# Shaping a minibinder against a TlpA family reductase

Our target was a TlpA family protein disulfide reductase from Chloroflexota, possibly a single domain of the full protein.

Here is its sequence: MPAPQQGFLAPDFELQSTTGETIKLSDLRGQAVLINLWATWCPPCRAEMPAIEKVYKEYKDDGLVVLAVNMTYQDAQSDIAPFVGEYELTFPILLDRSGSVGTAYQLRSLPSSFFVDRNGIINEVVIGGPMAEALLRTRVEEILK

And here is the 65-residue minibinder we started from: EILRQEKDDLTVELVGDTFYFFAGGLQFMFTIDQFLKWKDIPPPEKTEELFALAFKLYKEARGEQ

Backbone model:
């Protein structure tokens, strides 16, 4: 049974990206996935983005996918593109316009990060931020195994 | 010790060395050191200045002011 908790299958979702693609989490089996729930107005979300980008670039060729799910239902979509540009983000930015992903992941605190292994199982949950680069690297290496 | 201030739709609590921000049914938190280091800001002398800085940075992040 899916649940937003360590040891459980990550709740599935299908969202549109800022570039128009539709990405479904369950289509990413075989890859390690970092799911990051964030908002443009969230200072610790902003503070951790450079580390996430750095680790993404380092591990993407090893099978790491980063899905940065914006809480669009509580954010201004017009603020997202300037944010992406400011931090030079290259991973997918997904839009939770309805709030359904925030609900499925029982979101109460921003940022919240879910490290999902190649079988779709949540290996680690990090509530709050900013995540240090060393933490990110360790957790990413674990889900890539 | 818990120090709390509320302004507009934002509530900020300082518990030990950690700020907790509450807005719109969501929360986020920063330690004082993480917060100051992130913006490369020297520590202010007074706790009220820490709160003023926290409110200012939150409003800037929301594109206000």
């Amino acid at each position: 049974m899916p649940a937003p908790q360590q040891g459980f299958l990550a709740p599935d979702f299908e969202l549109q990206s800022t570039t128009g693609e539709t990405i479904k989490l369950s289509d990413l089996r075989g890859q390690a996935v970092l799911i990051n729930l964030w908002a443009t107005w969230c200072p610790p979300c902003r503070a951790e983005m450079p580390a996430i980008e750095k680790v993404y670039k380092e591990y993407k060729d090893d099978g790491l996918v980063v899905l940065a799910v914006n809480m669009t239902y509580q954010d201004a979509q017009s603020d997202i593109a300037p944010f992406v540009g400011e931090y030079e983000l290259t991973f997918p930015i997904l839009l939770d316009r309805s709030g359904s992903v925030g609900t499925a992941y029982q979101l109460r605190s921003l940022p919240s990060s879910f490290f999902v292994d190649r079988n779709g199982i949540i290996n680690e949950v990090v509530i709050g931020g900013p995540m240090a680069e060393a933490l990110l690297r360790t957790r990413v290496e674990e889900i890539l195994k | 010790e818990i120090l709390r201030q509320e302004k507009d739709d934002l509530t900020v609590e300082l518990v030990g060395d950690t700020f907790y921000f509450f807005a719109g049914g969501l929360q986020f938190m920063f330690t004082i050191d993480q917060f100051l280091k992130w913006k490369d800001i020297p520590p202010p002398e007074k706790t009220e200045e820490l709160f003023a800085l926290a409110f200012k940075l939150y409003k800037e992040a929301r594109g206000e002011q």

The site took in the target's Trp41, Cys42, Pro43 and Pro44, where a loop enters a helix, along with neighboring loops carrying Gln74, Leu107 to Leu110, and Pro130. Every structure and verdict you will meet was computed, and no affinity was measured.

## 1. A61R

A61R gave a worse predicted binder. Ala61, in the binder's second helix, had rested against the target's Trp41, and with arginine the model found no reliable pose. A long, charged side chain may have fitted poorly where a methyl group had sat.

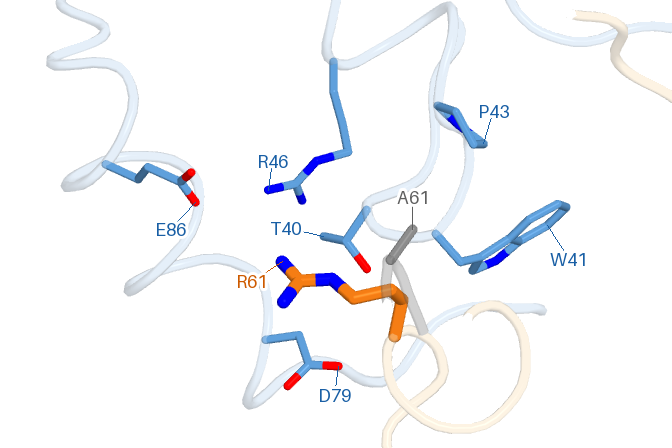
A61R near the target's Trp41 and Pro43, with the old side chain gray, the new one orange and target residues blue. Dashes in these pictures mark polar contacts in a single prediction; the text goes by what most predictions agree on, which may be fewer bonds.

## 2. G25Q and Q27E

According to the prediction, this variant bound about as well as the starting design. The binder's Gly25 had grazed the target's Arg108, while Gln27, on the fourth strand, had hydrogen-bonded to Ser109 and paired backbones with Arg108 and Leu110. The new pose was too uncertain to say what survived, and we kept neither replacement.

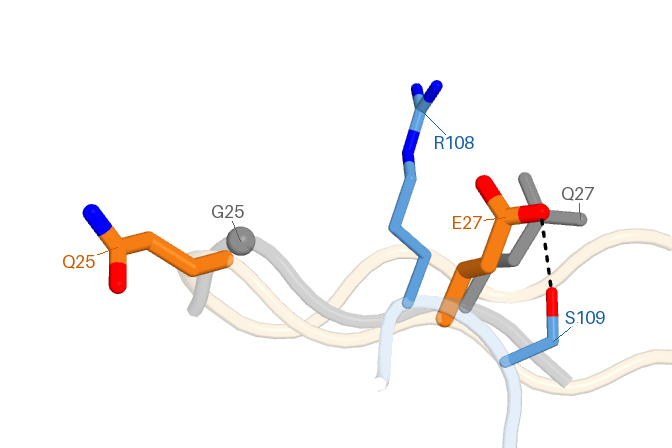
G25Q and Q27E beside the target's Arg108 and Ser109.

## 3. F28K and R62Q

Here's the deal with F28K plus R62Q: it was predicted to bind worse. The binder's Phe28 had covered the target's Trp41, Cys42, Pro43 and Pro44, and its Arg62 had leaned on Trp41. No trustworthy pose remained. Lysine seems ill suited to that nonpolar patch, though either replacement could have been responsible.

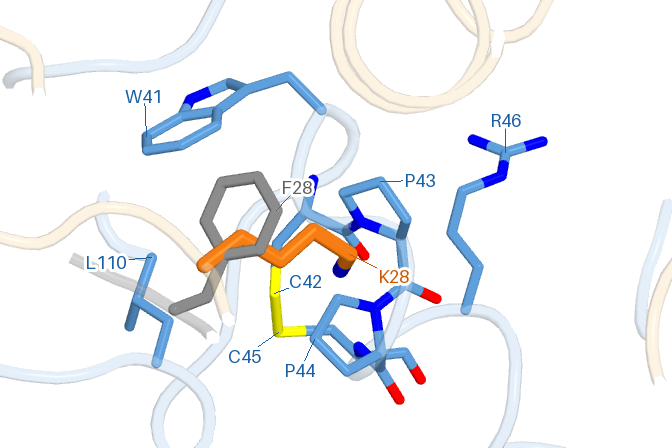
F28K by the target's Trp41 to Pro44, with the variant laid onto the earlier design's pose.

## 4. L26A and Y58R

Per the model, L26A with Y58R probably impaired recognition. The binder's Leu26 had nestled among the target's Trp41, Gln74, Leu107, Arg108 and Leu110, and its Tyr58 had touched Trp41. The variant could not be placed with confidence, perhaps because both replacements gave up hydrophobic packing.

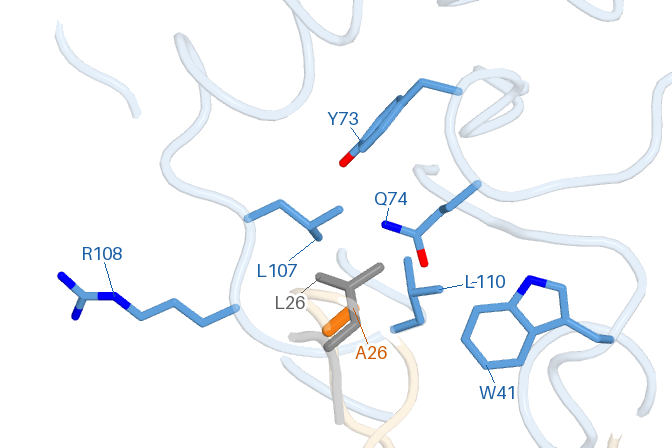
L26A amid the target's Trp41, Gln74, Leu107 and Leu110.

## 5. Q27T and F28Y

Relative to the starting design, this pair probably bound worse in the model, and its pose was unresolved. Threonine shortened the side chain that had reached the target's Ser109, and tyrosine brought a hydroxyl to the nonpolar patch around Cys42. We could not separate their effects.

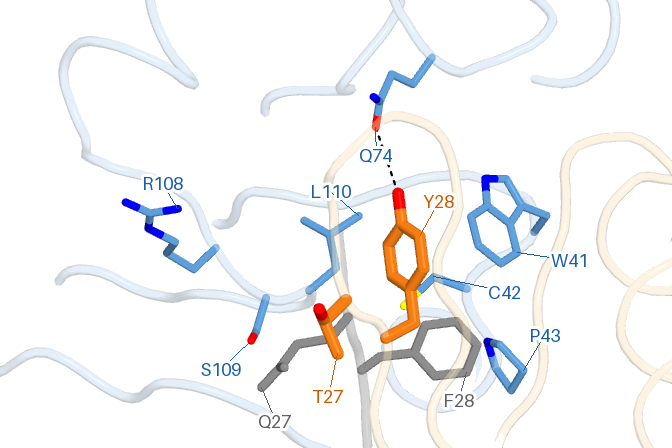
Q27T and F28Y near the target's Cys42, Pro43 and Ser109.

## 6. I41E

I41E gave a better predicted binder and became the best design so far. Neither residue at this binder loop position touched the target consistently, but the pose shifted. The binder's Trp38 gained the target's Pro44, its own Pro44 met Arg46, and its Lys46 met Trp41. Meanwhile, the binder's Phe30 left Ala47, and both Phe30 and Gln34 left Pro130. The benefit was apparently indirect.

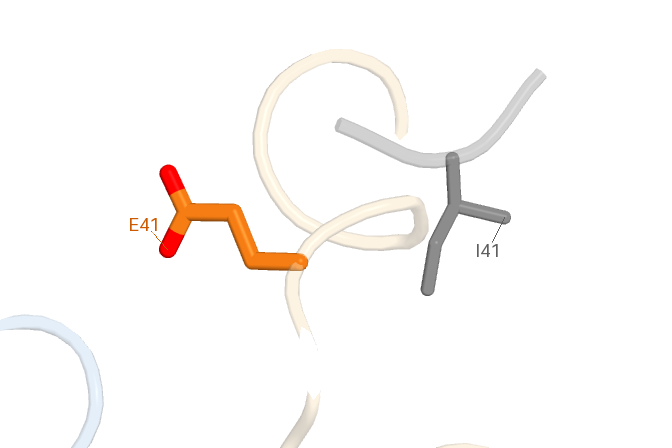
I41E, with the old binder laid onto the new pose and no target residue close enough to draw.

## 7. Q27R and M29F

According to the prediction, this variant bound better than the best design so far, and both replacements were carried forward. The binder's Arg27 preserved the backbone pairing and the hydrogen bond to the target's Ser109, despite approaching the like-charged Arg108. Where Met29 had only brushed the target's Pro44 and Gly129, Phe29 lay against Ile127 and Gly128. The binder's Thr47 also reached Trp41. A flat ring plausibly suited the exposed backbone at glycine, but neither replacement earned the credit alone.

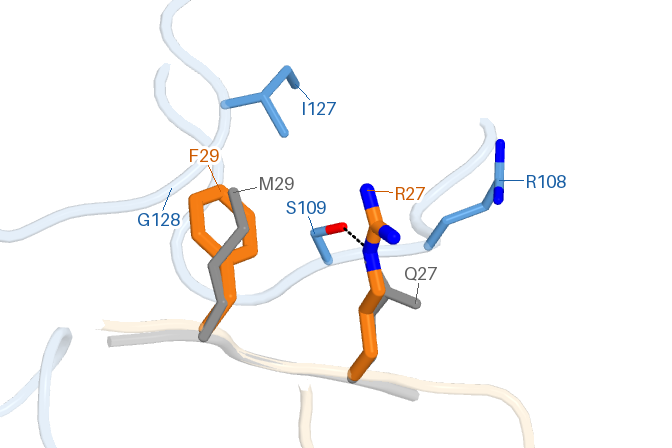
Q27R and M29F with the target's Arg108, Ser109, Ile127 and Gly128.

## 8. F51M

So what about F51M? It was predicted to bind worse. Phe51, in the binder's second helix, had packed against the target's Pro43, and methionine made no lasting contact. Aromatic faces sit well against proline rings, which a flexible chain may have been unable to imitate.

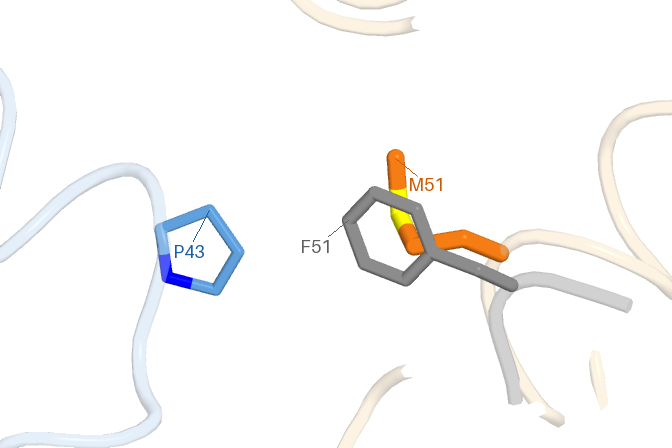
F51M beside the target's Pro43.

## 9. Q5E and P43Q

Per the model, Q5E with P43Q probably enhanced recognition greatly, and we carried both forward. Position 5, on the binder's first strand, made no steady target contact before or after, and the new Gln43 only skimmed the target's Pro43.

The interesting changes lay elsewhere. The binder's Ala23 gained the target's Trp41, while Thr47 traded packing on Trp41 for a hydrogen bond to its backbone and packing on Pro43. Removing a proline may have let the binder's loop resettle, although a contribution from Glu5 remained possible.

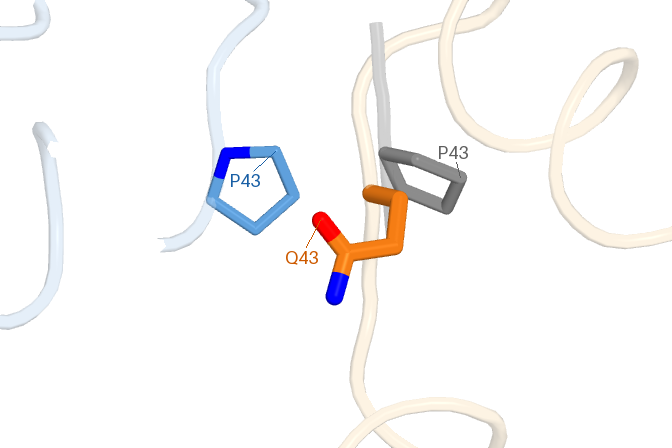
The binder's P43Q next to the target's Pro43.

## 10. R27M and A61R

Relative to the best design so far, this pair was predicted to bind far worse, with no dependable pose. The binder's Ala61 no longer had a steady target contact to lose, whereas Arg27 had hydrogen-bonded to the target's Ser109. Either replacement might have done the damage.

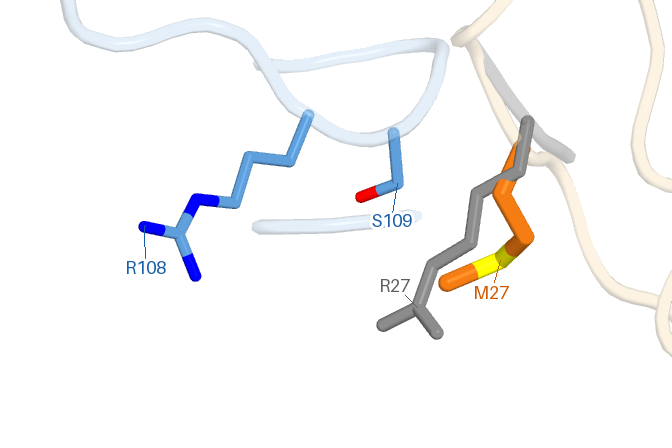
R27M near the target's Arg108 and Ser109.

## 11. R27M

R27M alone gave a far worse predicted binder, again without a credible pose. So A61R had not been needed for the drop. Methionine lacks arginine's charge and hydrogen-bond donors, which may have mattered beside the target's Ser109, at least with the rest of this binder unchanged.

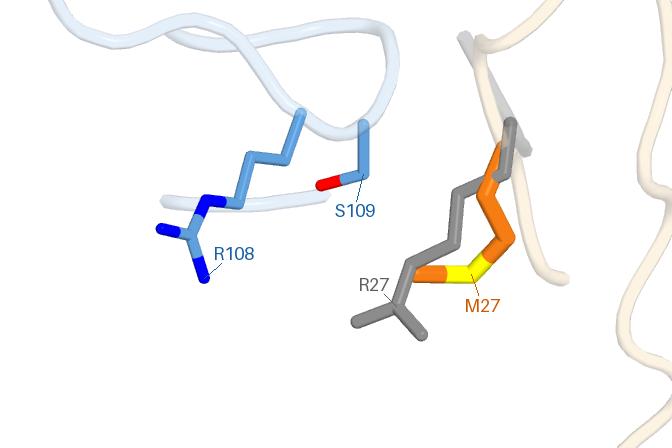
R27M by the target's Arg108 and Ser109.

## 12. E60R

According to the prediction, the E60R variant bound no differently from the best design so far. Neither side chain engaged the target from this spot on the binder's second helix, presumably why reversing the charge mattered little. We kept glutamate.

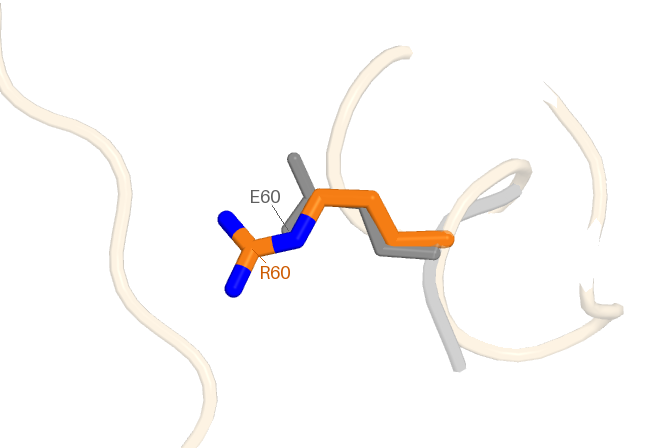
E60R, with no target residue near enough to draw.

## 13. V15I and R27M

Here's the story with V15I plus R27M: it was predicted to bind far worse, and its placement was uncertain. Val15, on the binder's second strand, had not been an interface residue. R27M sufficed for such a loss, and the extra methylene brought no evident rescue.

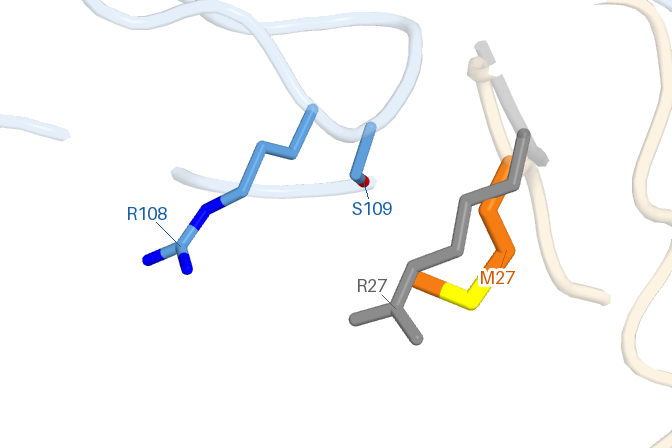
R27M alongside the target's Arg108 and Ser109.

## 14. F30Y

Per the model, F30Y probably impaired recognition. Tyrosine packed on the target's Pro43 and Pro44 just as phenylalanine had, and the binder's Leu26 and Gln43 picked up Trp41 and Pro43, respectively. But its Trp38 lost the target's Pro43, Pro44 and Ala47. The added hydroxyl may have nudged that neighbor out of place.

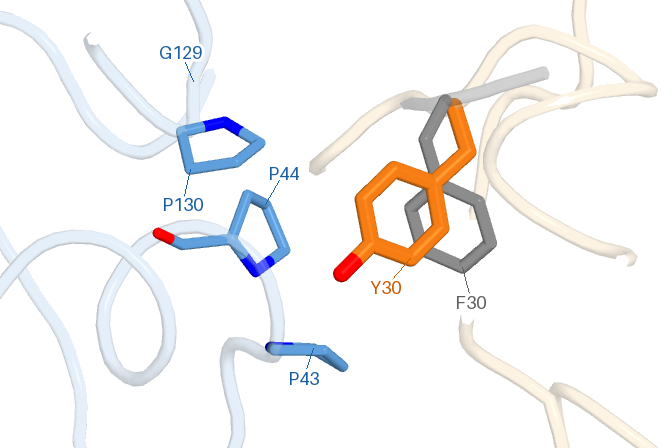
F30Y with the target's Pro43, Pro44, Gly129 and Pro130.

## 15. L26I and F51M

Relative to the best design so far, this variant probably bound worse in the model. The binder's Ile26 held the target's Gln74 and Leu110 but lost Met71, Leu107 and Arg108, suggesting that branching nearer the backbone fitted poorly. Met51 again missed the target's Pro43. Since F51M had already hurt by itself, isoleucine's share was unclear.

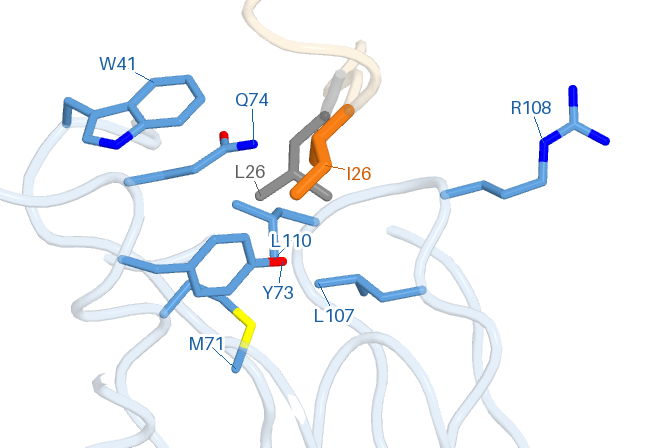
L26I among the target's Met71, Gln74, Leu107, Arg108 and Leu110.

## 16. R27M and F30A

R27M with F30A gave essentially no change in predicted binding. The binder's Met27 lost the hydrogen bond to the target's Ser109 but kept the packing and backbone pairing, while Ala30 let go of Pro43 and Pro44. The binder's Leu26 and Leu50 gained Trp41, and Trp38 gained Pro130.

Notice that F30A offset a large predicted loss, perhaps by making room for the interface to resettle. Neither Arg27 nor Phe30 was therefore indispensable, though we retained both.

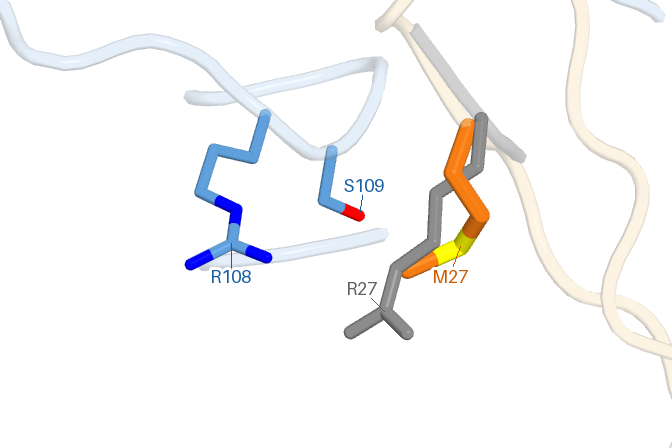
R27M facing the target's Arg108 and Ser109.

## 17. A23T and P44D

According to the prediction, this variant bound far worse than the best design so far. The binder's Thr23 still touched the target's Trp41, while Asp44 exchanged proline's packing on Trp41 for a salt bridge with Arg46. The binder's Phe28 gained Leu110, but Leu26 lost Met71, and Thr47 lost both Pro43 and its hydrogen bond to Trp41. The salt bridge apparently could not repay those losses, whichever replacement caused them.

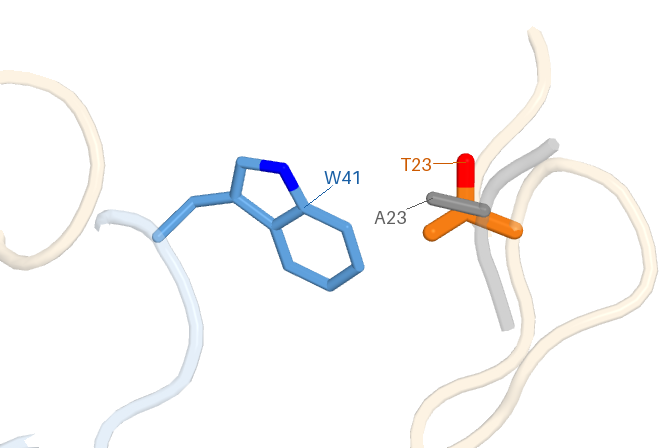
A23T against the target's Trp41.

## 18. L26F and F30M

And the deal with L26F plus F30M? It was predicted to bind worse. The binder's Phe26 kept leucine's partners and added the target's Tyr73, and Trp38 gained Pro130. However, the binder's Gly24 lost its backbone hydrogen bond to Gln74, and Met30 held the target's Pro43 without Pro44. Crowding at 26 or thinner packing at 30 could have been responsible.

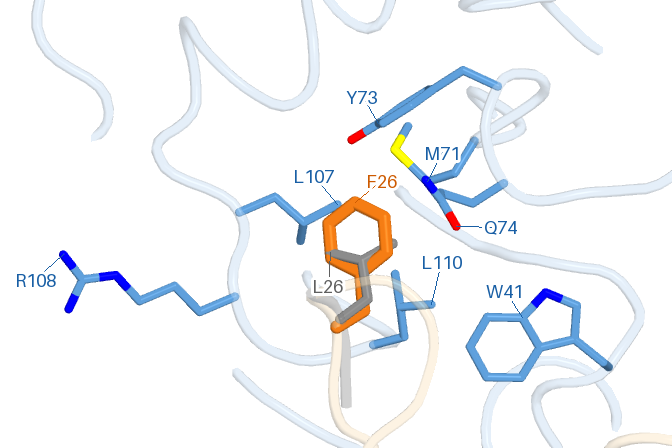
L26F among the target's Met71, Tyr73, Gln74 and Leu110.

## What this target wants

The overall best was variant 9, carrying Q5E, Q27R, M29F, I41E and P43Q. It had a confident modelled interface and was predicted to bind far better than the start.

Its sequence was: EILREEKDDLTVELVGDTFYFFAGGLRFFFTIDQFLKWKDEPQPEKTEELFALAFKLYKEARGEQ

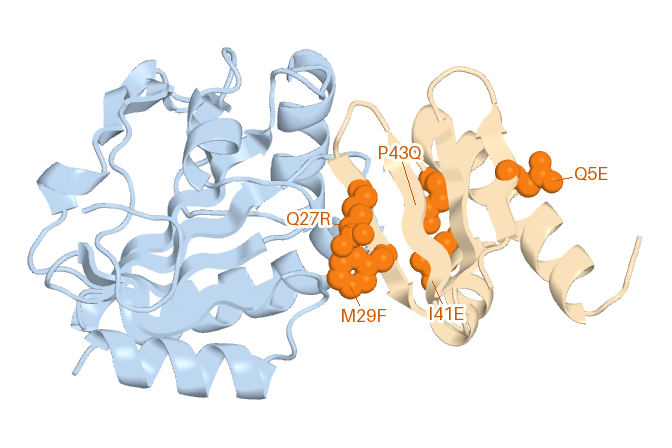
The whole complex, with the target pale blue, the binder pale orange and side chains differing from the start as orange spheres.

The predictions favored a binder strand pairing with the target's Arg108 and Leu110 through position 27, with arginine there reaching Ser109. Around it, the favored design had leucine at 26 by Met71 and Leu107, Gly24 hydrogen-bonded to Gln74, and phenylalanines at 28 over Cys42 and at 29 against Ile127, though these were never tested singly.

The target's Pro43 drew aromatic rings from the binder's Phe28, Phe30, Trp38 and Phe51. Its Trp41 took packing from the binder's Ala23, Pro44 and Lys46, plus a hydrogen bond from Thr47. The binder's loop did best with polar residues at 41 and, alongside Glu5, at 43, despite little direct contact.

The predictions argued against methionine at 51, tyrosine at 30, and methionine at 27 while Phe30 remained. They also disfavored every pair that altered Leu26 or Phe28, and the pair that traded packing on the target's Trp41 for a salt bridge.